A tryptophan on a β-strand is the landmark of this site, with helices and several basic side chains around it. It belongs to the target, a resolvase/invertase-type recombinase catalytic domain-containing protein from Rhodobacterales, and the design facing it is a 77-residue minibinder. All the complexes here are computed models, so both structures and binding outcomes are predictions rather than measurements.

Target sequence: MSDEIRYAVIYARSATENPAGIQAQISECKDRADGSGLQVERIFQDIGSGVEGDRPGLQSMMDFLKSRQDQKMVVVTAGLSRIARCDDLSRKIRAEFANRNAVCWYVNAHIDQQNLID

Starting binder sequence: SEEMREKAEREAEEVKEELVKAGKDPAKYKFDIEPVRDEDGTEYWILGVRHGDNAMEMTVDQEDNLELFIKAVLSAQ

Here is the predicted structure of the unmutated complex.
């Protein structure tokens, strides 16, 4: 049993410029992380489609997770579609999380079951 | 590997046991176990749990992840 502080990072993405939508994702993720006793260390974000590969916010997050592999990190995001919309890209990115010893939390997972394209 | 898949199944049962201890109904949770591969071809087995609007997943090969995962599942009401 441990009482040590647990840490999280937040990832948000919008297909187009949508500051209100990005902030809503961040606020929801932060509220959920705070409610679970997770300390949010960094917030990463991208503007771009979930099917193309040039996502500097996602890459920065992966680099951060790699630098912190000694700690259990929770990646908090609204849903899997924030990470990627297509299965092949999604599986590759989830394998990168696995390689970095991260637990992933999708706090609004029902959006992945709707036809939400952004 | 079959050994890692069997470990994932055992850990999923541990999560269900902890849900029962916490007064939750495991039948309302969806459990998924699937493999993924990184660029080097290394296979990882992923245990996922979904309930309501929340879904969580972890790598089964990581010895310490189960405790954090259970804690997160229970707190993500």
């Amino acid at each position: 049993m441990s009482d040590e502080i647990r840490y999280a990072v937040i990832y948000a993405r919008s297909a187009t410029e949508n500051p209100a939508g990005i902030q809503a994702q961040i606020s929801e993720c932060k509220d959920r992380a705070d409610g679970s006793g997770l300390q949010v260390e960094r917030i990463f974000q991208d503007i771009g489609s979930g099917v193309e590969g040039d996502r500097p916010g996602l890459q920065s997050m992966m680099d951060f997770l790699k630098s912190r592999q000694d700690q259990k990190m929770v990646v908090v995001t609204a849903g899997l579609s924030r990470i990627a919309r297509c299965d092949d890209l999604s599986r590759k990115i989830r394998a990168e999380f696995a390689n970095r010893n991260a637990v992933c939390w999708y706090v609004n997972a029902h959006i992945d079951q709707q036809n939400l394209i952004d | 590997s079959e050994e890692m898949r069997e470990k994932a199944e055992r850990e999923a049962e541990e999560v269900k046991e902890e849900l029962v201890k916490a007064g939750k109904d495991p039948a309302k949770y969806k459990f998924d176990i699937e493999p993924v591969r990184d660029e080097d071809g290394t296979e990882y087995w992923i245990l996922g749990v979904r309930h309501g609007d929340n879904a969580m997943e972890m790598t089964v090969d990581q010895e310490d992840n189960l405790e954090l995962f259970i804690k997160a599942v229970l707190s993500a009401q």

In the starting model, the binder's third strand pairs with that target strand, binder A55 and E57 making backbone hydrogen bonds to target Y106 and C104. The binder's sheet also meets the target helix carrying R94, A95 and A98, while its second helix lies by target R6 and K72. The tryptophan, target W105, touches binder N54, M56 and A76. Each trial mutates the best binder so far, called the parent, and is compared with it.

Trial 1 is E57→D, and predicted binding is reduced. Besides its backbone pairing, binder E57 forms a salt bridge with target R94 and both hydrogen-bonds to and rests against target Y106. Aspartate keeps all of this, and binder L68 even gains contact with target V74, so the contacts don't explain the loss. Possibly the shorter acid reaches the same partners with poorer geometry.

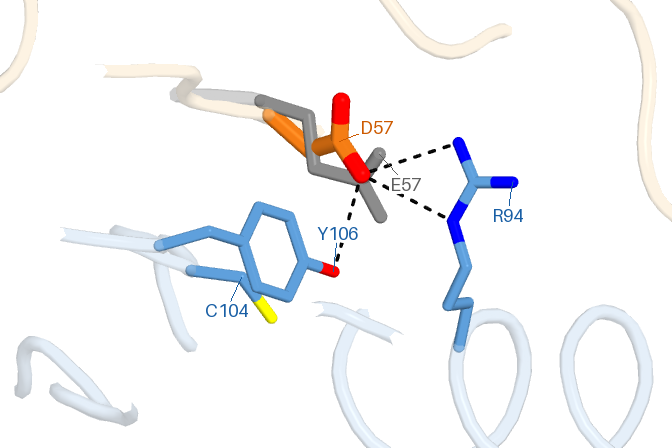
E57→D beside target R94, C104 and Y106, with the old side chain in gray, the new one in orange and target residues in blue. The close-ups each come from a single predicted structure, whose polar contacts are dashed; a bond that most other predictions lack is treated as absent in the text.

With M56→I in trial 2, the modelled interaction gets stronger. Both side chains lie against target W105 from the third strand, but in the mutant, binder N65 also meets target V103 and binder L68 meets target V74. Isoleucine is β-branched and well suited to strands, so it may steady this segment while keeping it hydrophobic. This design becomes the parent.

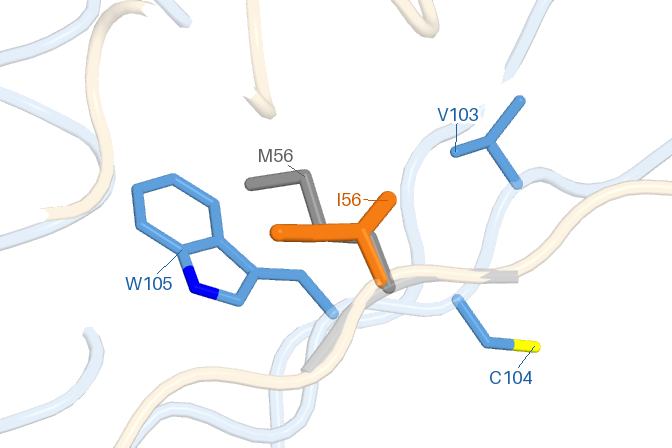
M56→I with target V103, C104 and W105.

Trial 3, E57→I, ranks far lower. The mutant cannot be placed on the target with confidence, so there are no new contacts to interpret. Isoleucine can supply neither the glutamate's salt bridge to target R94 nor its side-chain hydrogen bond to target Y106, which is a plausible cause.

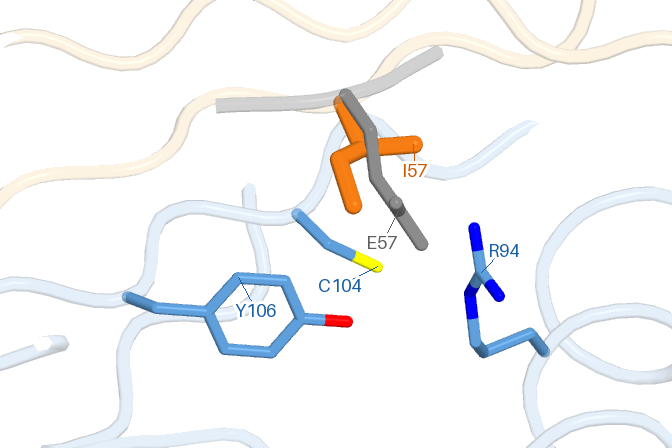
E57→I laid onto the parent's pose, with target R94, C104 and Y106.

E57→W, in trial 4, is expected to give a much weaker binder. Again no reliable bound arrangement emerges. A large aromatic ring lacks the charge that complements target R94 and may crowd the paired strands. Taken with the aspartate and isoleucine results, this suggests that the position needs an acid first and the reach of glutamate second.

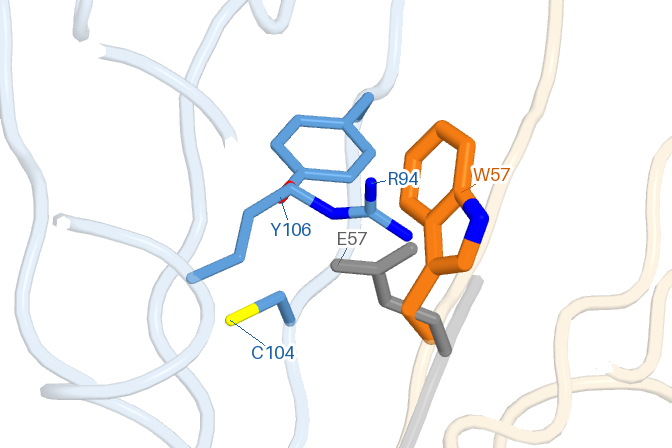
E57→W superimposed on the parent's pose, near target R94, C104 and Y106.

Trial 5 makes D64→K, and the modelled interaction gets weaker. Binder D64 sits in the loop before the second helix and forms a salt bridge with target K72. The lysine still touches that residue and has a hydrogen bond to it involving the backbone, but the charge pairing is gone. That probably matters beside a basic part of the target.

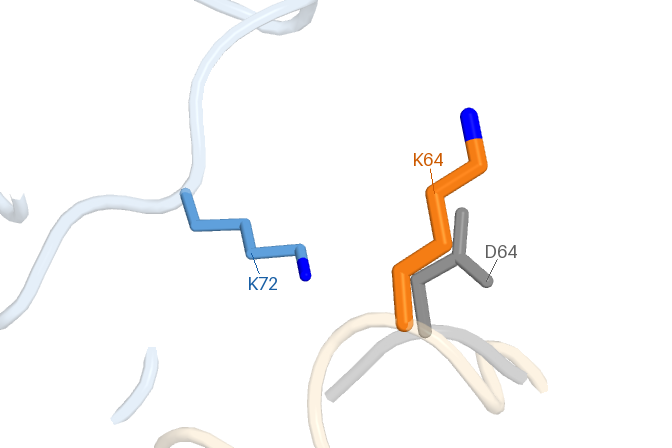
D64→K next to target K72.

In trial 6, A76→Q sharply reduces predicted binding. The alanine, near the binder's C-terminus, tucks its methyl group against target W105. Glutamine only grazes target W105 and R32, and the salt bridge from binder D64 to target K72 also disappears. A long polar side chain seems a poor fit where a small nonpolar one can sit close to the ring.

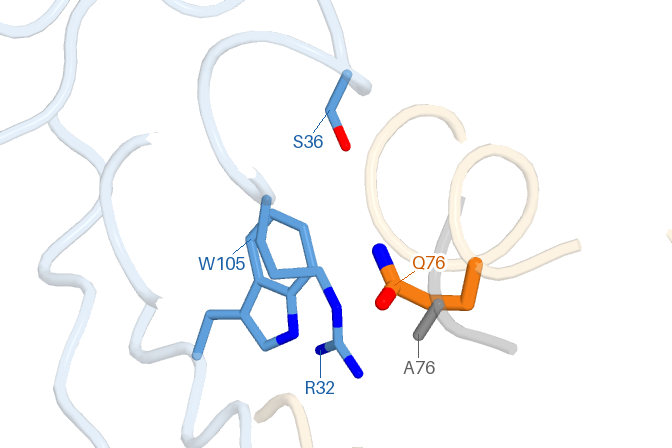
A76→Q with target R32, S36 and W105.

The I46→V mutant of trial 7 ranks lower. Binder I46, on the second strand, makes only glancing contact with target R94 and A98, and valine keeps just the brush with R94. The bridge between binder D64 and target K72 is lost here too, although binder E39 no longer sits close to the like-charged target E96. The extra carbon of isoleucine may help support the surrounding interface.

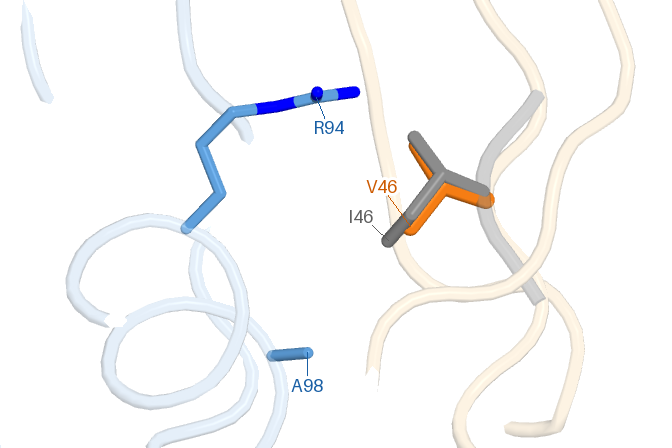
I46→V near target R94 and A98.

Trial 8 introduces R50→Y, and predicted binding is reduced. This second-strand arginine of the binder only skims target A109, and tyrosine finds no lasting partner on the target. So small a change in contacts says little about the cause, which could lie in the binder's own sheet.

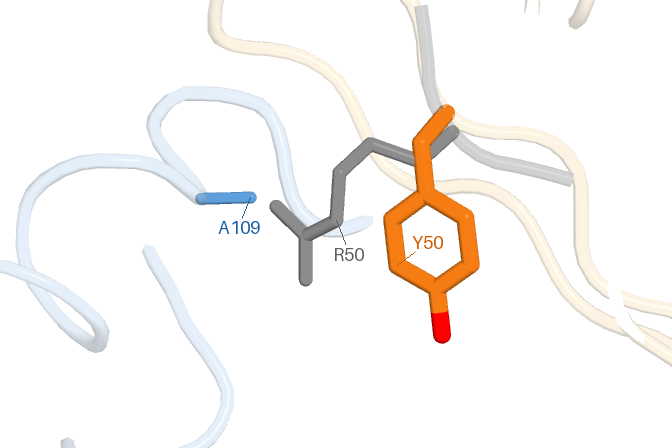
R50→Y beside target A109.

A72→V, in trial 9, improves predicted binding. The alanine on the binder's second helix has no consistent contact with the target, whereas valine reaches target W105. Elsewhere, binder K71 settles against target R6, binder N65 loses touch with target V103, and binder E39 is no longer near target E96. The likeliest benefit is that a slightly larger hydrophobic group fills space beside the tryptophan. The parent now carries M56→I + A72→V.

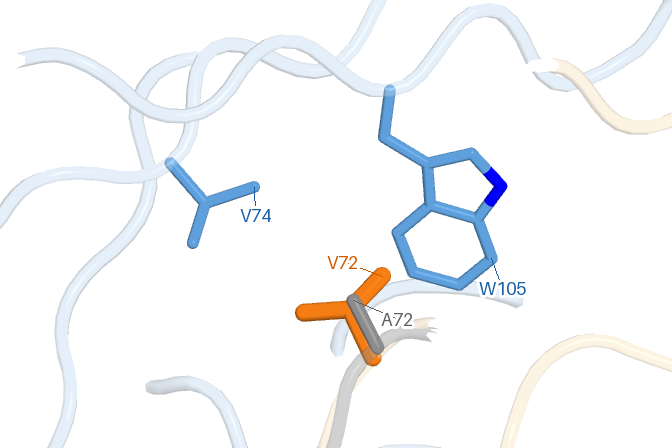
A72→V with target V74 and W105.

Trial 10, K71→R, leaves predicted binding essentially unchanged. On the binder's second helix, the lysine leans on target R6 and hydrogen-bonds to the backbone of target S36. Arginine gives up these contacts and simply places its positive charge near target R6. The lysine's contacts apparently contribute little, but with nothing gained, the parent keeps it.

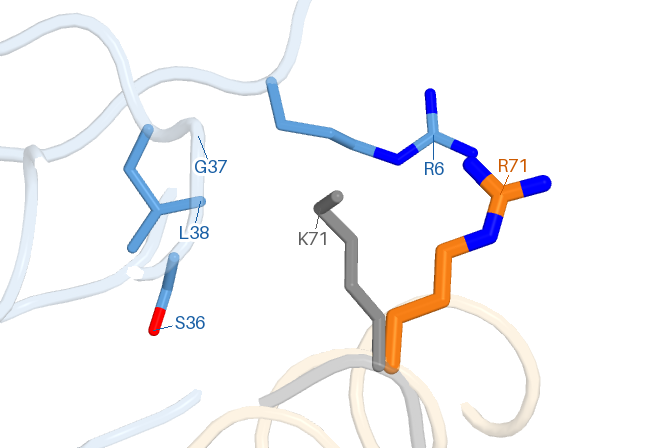
K71→R among target R6, S36, G37 and L38.

After N54→M in trial 11, the modelled interaction gets weaker. Binder N54, at the start of the third strand, hydrogen-bonds to target R32 and W105. Methionine replaces those bonds with faint contacts to target W105, Y106, V107 and A109. This spot beside the tryptophan appears to prefer directed polar interactions to added hydrophobic surface.

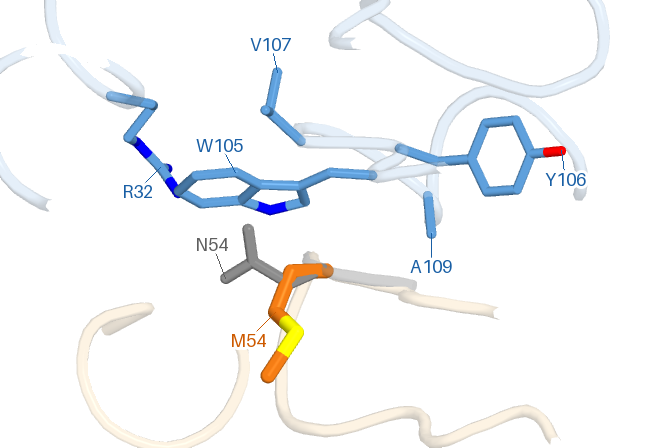
N54→M with target R32, W105, Y106, V107 and A109.

Trial 12 is E67→H, which is expected to make a far weaker binder. From the binder's second helix, the parent's glutamate forms a salt bridge with target R6. Histidine, shorter and mostly neutral, holds no stable contact with the target. Binder M58 does gain contact with target V103, but that seemingly cannot make up for the lost charge pair.

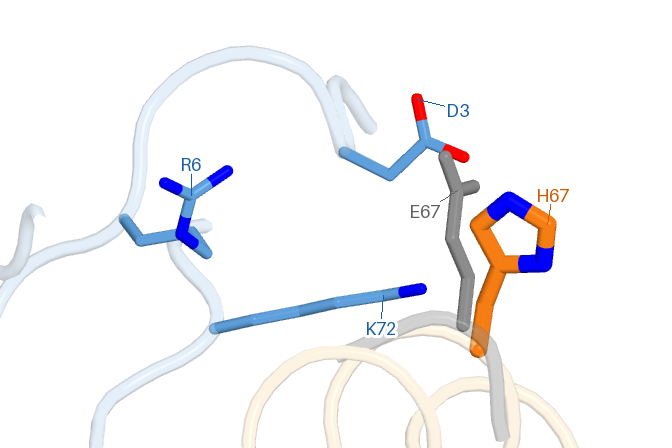
E67→H near target D3, R6 and K72.

With T59→Y, trial 13 ranks lower than the parent. The threonine on the binder's third strand rests on target A98. Tyrosine keeps that contact, extends to target F97 and hydrogen-bonds to the backbone of target R94. These additions would suggest a gain, so they don't account for the result. Fitting the ring in may carry a cost in strain.

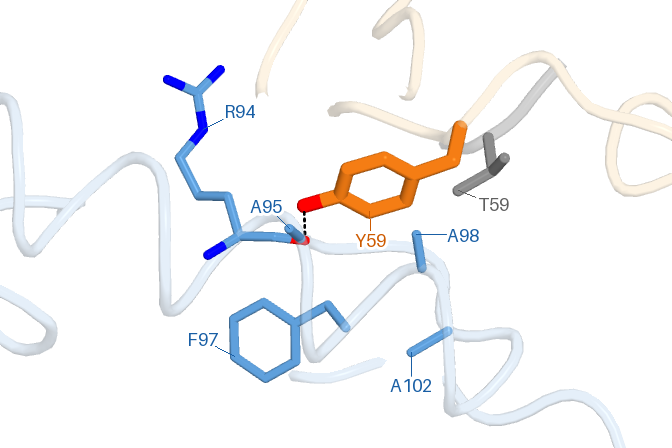
T59→Y with target R94, A95, F97, A98 and A102.

Trial 14 makes N65→L, and the modelled interaction gets much stronger. The asparagine, at the start of the binder's second helix, hydrogen-bonds to target N101. Leucine trades that bond for packing against target K72, A102 and V103. In addition, binder F69 now meets target V103 and binder V36 meets target R91. Alanine, valine and the aliphatic stem of a lysine make a largely nonpolar patch, and covering it is probably worth more than a hydrogen bond that water could also supply. The new parent is M56→I + N65→L + A72→V.

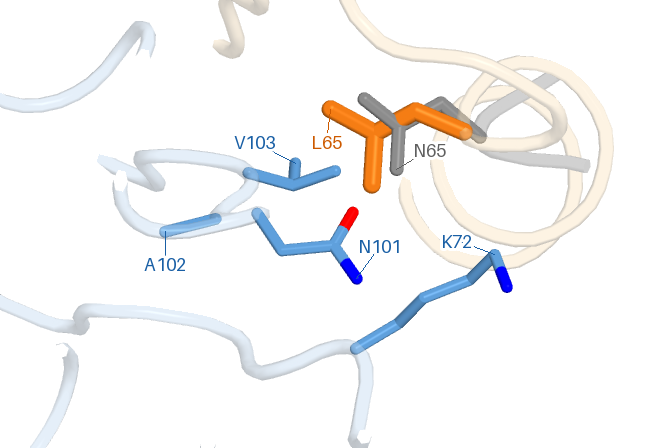
N65→L beside target K72, N101, A102 and V103.

In trial 15, L68→V reduces predicted binding. One helical turn further along the binder, L68 spans target R6, K72, V74 and V103. Valine retains the others but falls short of target V74. The lost reach is a likely cause, and valine's lower preference for helices may add to it.

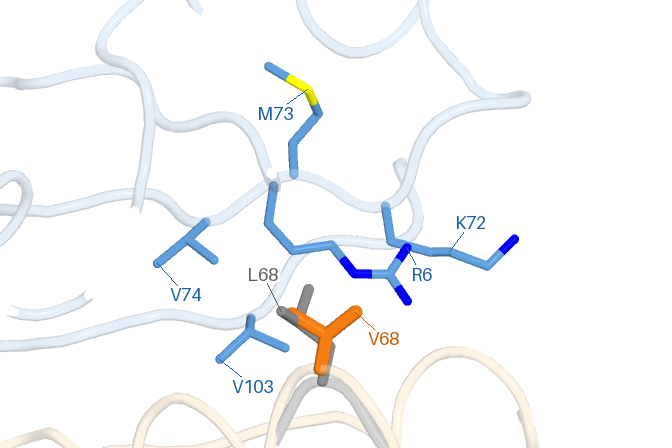
L68→V with target R6, K72, M73, V74 and V103.

Y44→T, in trial 16, ranks far lower. The tyrosine on the binder's second strand lies against target A98, while threonine makes no persistent contact and the binder adopts a different pose. The ring may help set how the sheet sits on the target helix, although with the pose changed, the loss cannot be assigned to that contact alone.

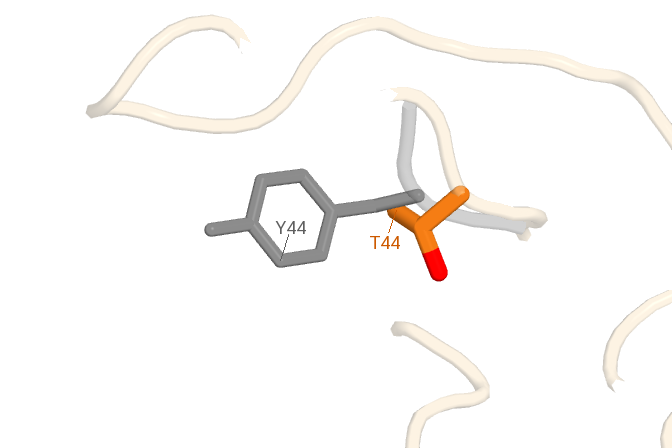
Y44→T with the parent laid onto the new pose and no target residue near enough to draw.

Trial 17 brings Q62→D, and the design is expected to be a weaker binder. From a binder loop, Q62 hydrogen-bonds to the backbone of target A98, whereas aspartate has no regular partner. A glutamine amide can donate a hydrogen bond to a backbone carbonyl. Aspartate is shorter and, when charged, cannot donate, which would explain the result.

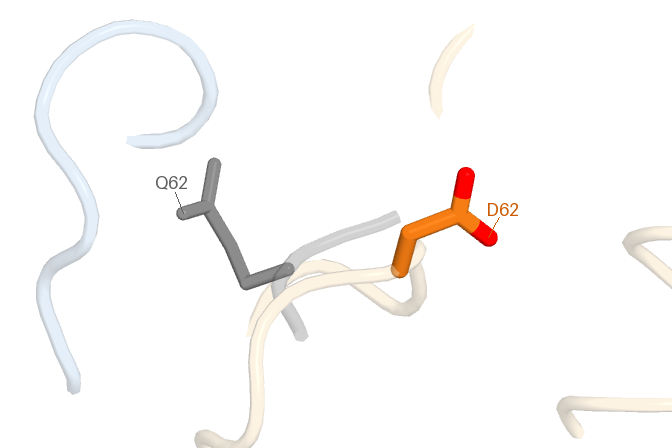
Q62→D with the parent superimposed on the new pose, where no target residue is within drawing range.

For K71→Y in trial 18, predicted binding is about the same. The parent's lysine lies against target R6 despite their like charges. Tyrosine keeps that contact without the repulsion, touches target S36 and hydrogen-bonds to its backbone. Binder S75 also gains a backbone hydrogen bond with target S36, and binder N54 gains packing with target W105. None of this yields a clear advantage, so the position looks tolerant and the parent stays as it is.

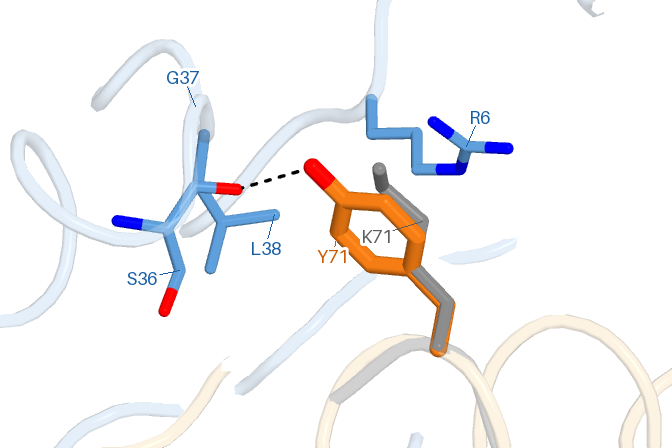
K71→Y among target R6, S36, G37 and L38.

Trial 19 is I56→W, and the modelled interaction gets weaker. Either residue at this third-strand position of the binder contacts target W105, so the contacts alone do not separate them. Since isoleucine outranks both methionine and tryptophan, a compact, branched shape probably matters more here than size.

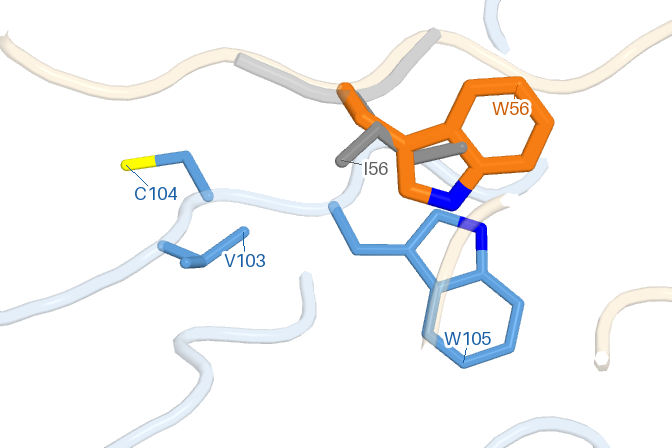
I56→W with target V103, C104 and W105.

The best design overall is the one from trial 14, M56→I + N65→L + A72→V. It ranks far higher than the starting binder, and its interface is predicted with confidence.

Final binder sequence: SEEMREKAEREAEEVKEELVKAGKDPAKYKFDIEPVRDEDGTEYWILGVRHGDNAIEMTVDQEDLLELFIKVVLSAQ

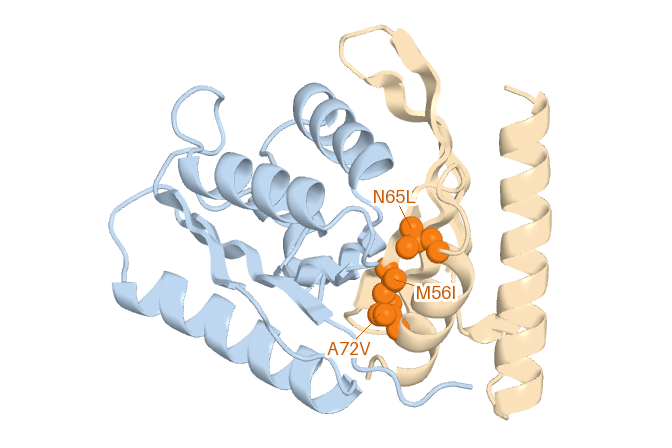
The whole final complex, with the target in pale blue, the binder in pale orange and the side chains from M56→I + N65→L + A72→V as orange spheres.

For this target, the predictions favor a binder strand paired with the backbone of target C104 and Y106, with closely fitted hydrophobic side chains alongside. Around target W105, that means isoleucine at binder position 56, valine at 72 and a small alanine at 76. Over the patch formed by target K72, V74, A102 and V103, it means leucines at binder positions 65 and 68. Against the target helix bearing R94 and A98, the models prefer the binder's aromatic Y44, its full-length I46 and its modest T59.

The predictions also favor specific polar partners. Binder E57, facing target R94 and Y106, and binder E67, facing target R6, are the most costly of these to lose. Binder N54 and Q62 are best left as hydrogen-bonding amides, and binder D64 and R50 each outrank the replacement tried, while position 71 accepts lysine, arginine or tyrosine about equally. The changes to avoid are removing those acids, shortening side chains that already reach the target, putting large rings at binder positions 56, 57 or 59, and placing a long polar residue at 76. Extra contacts alone are an unreliable guide, since the predicted gains all come from medium-sized aliphatic side chains set against nonpolar target surface.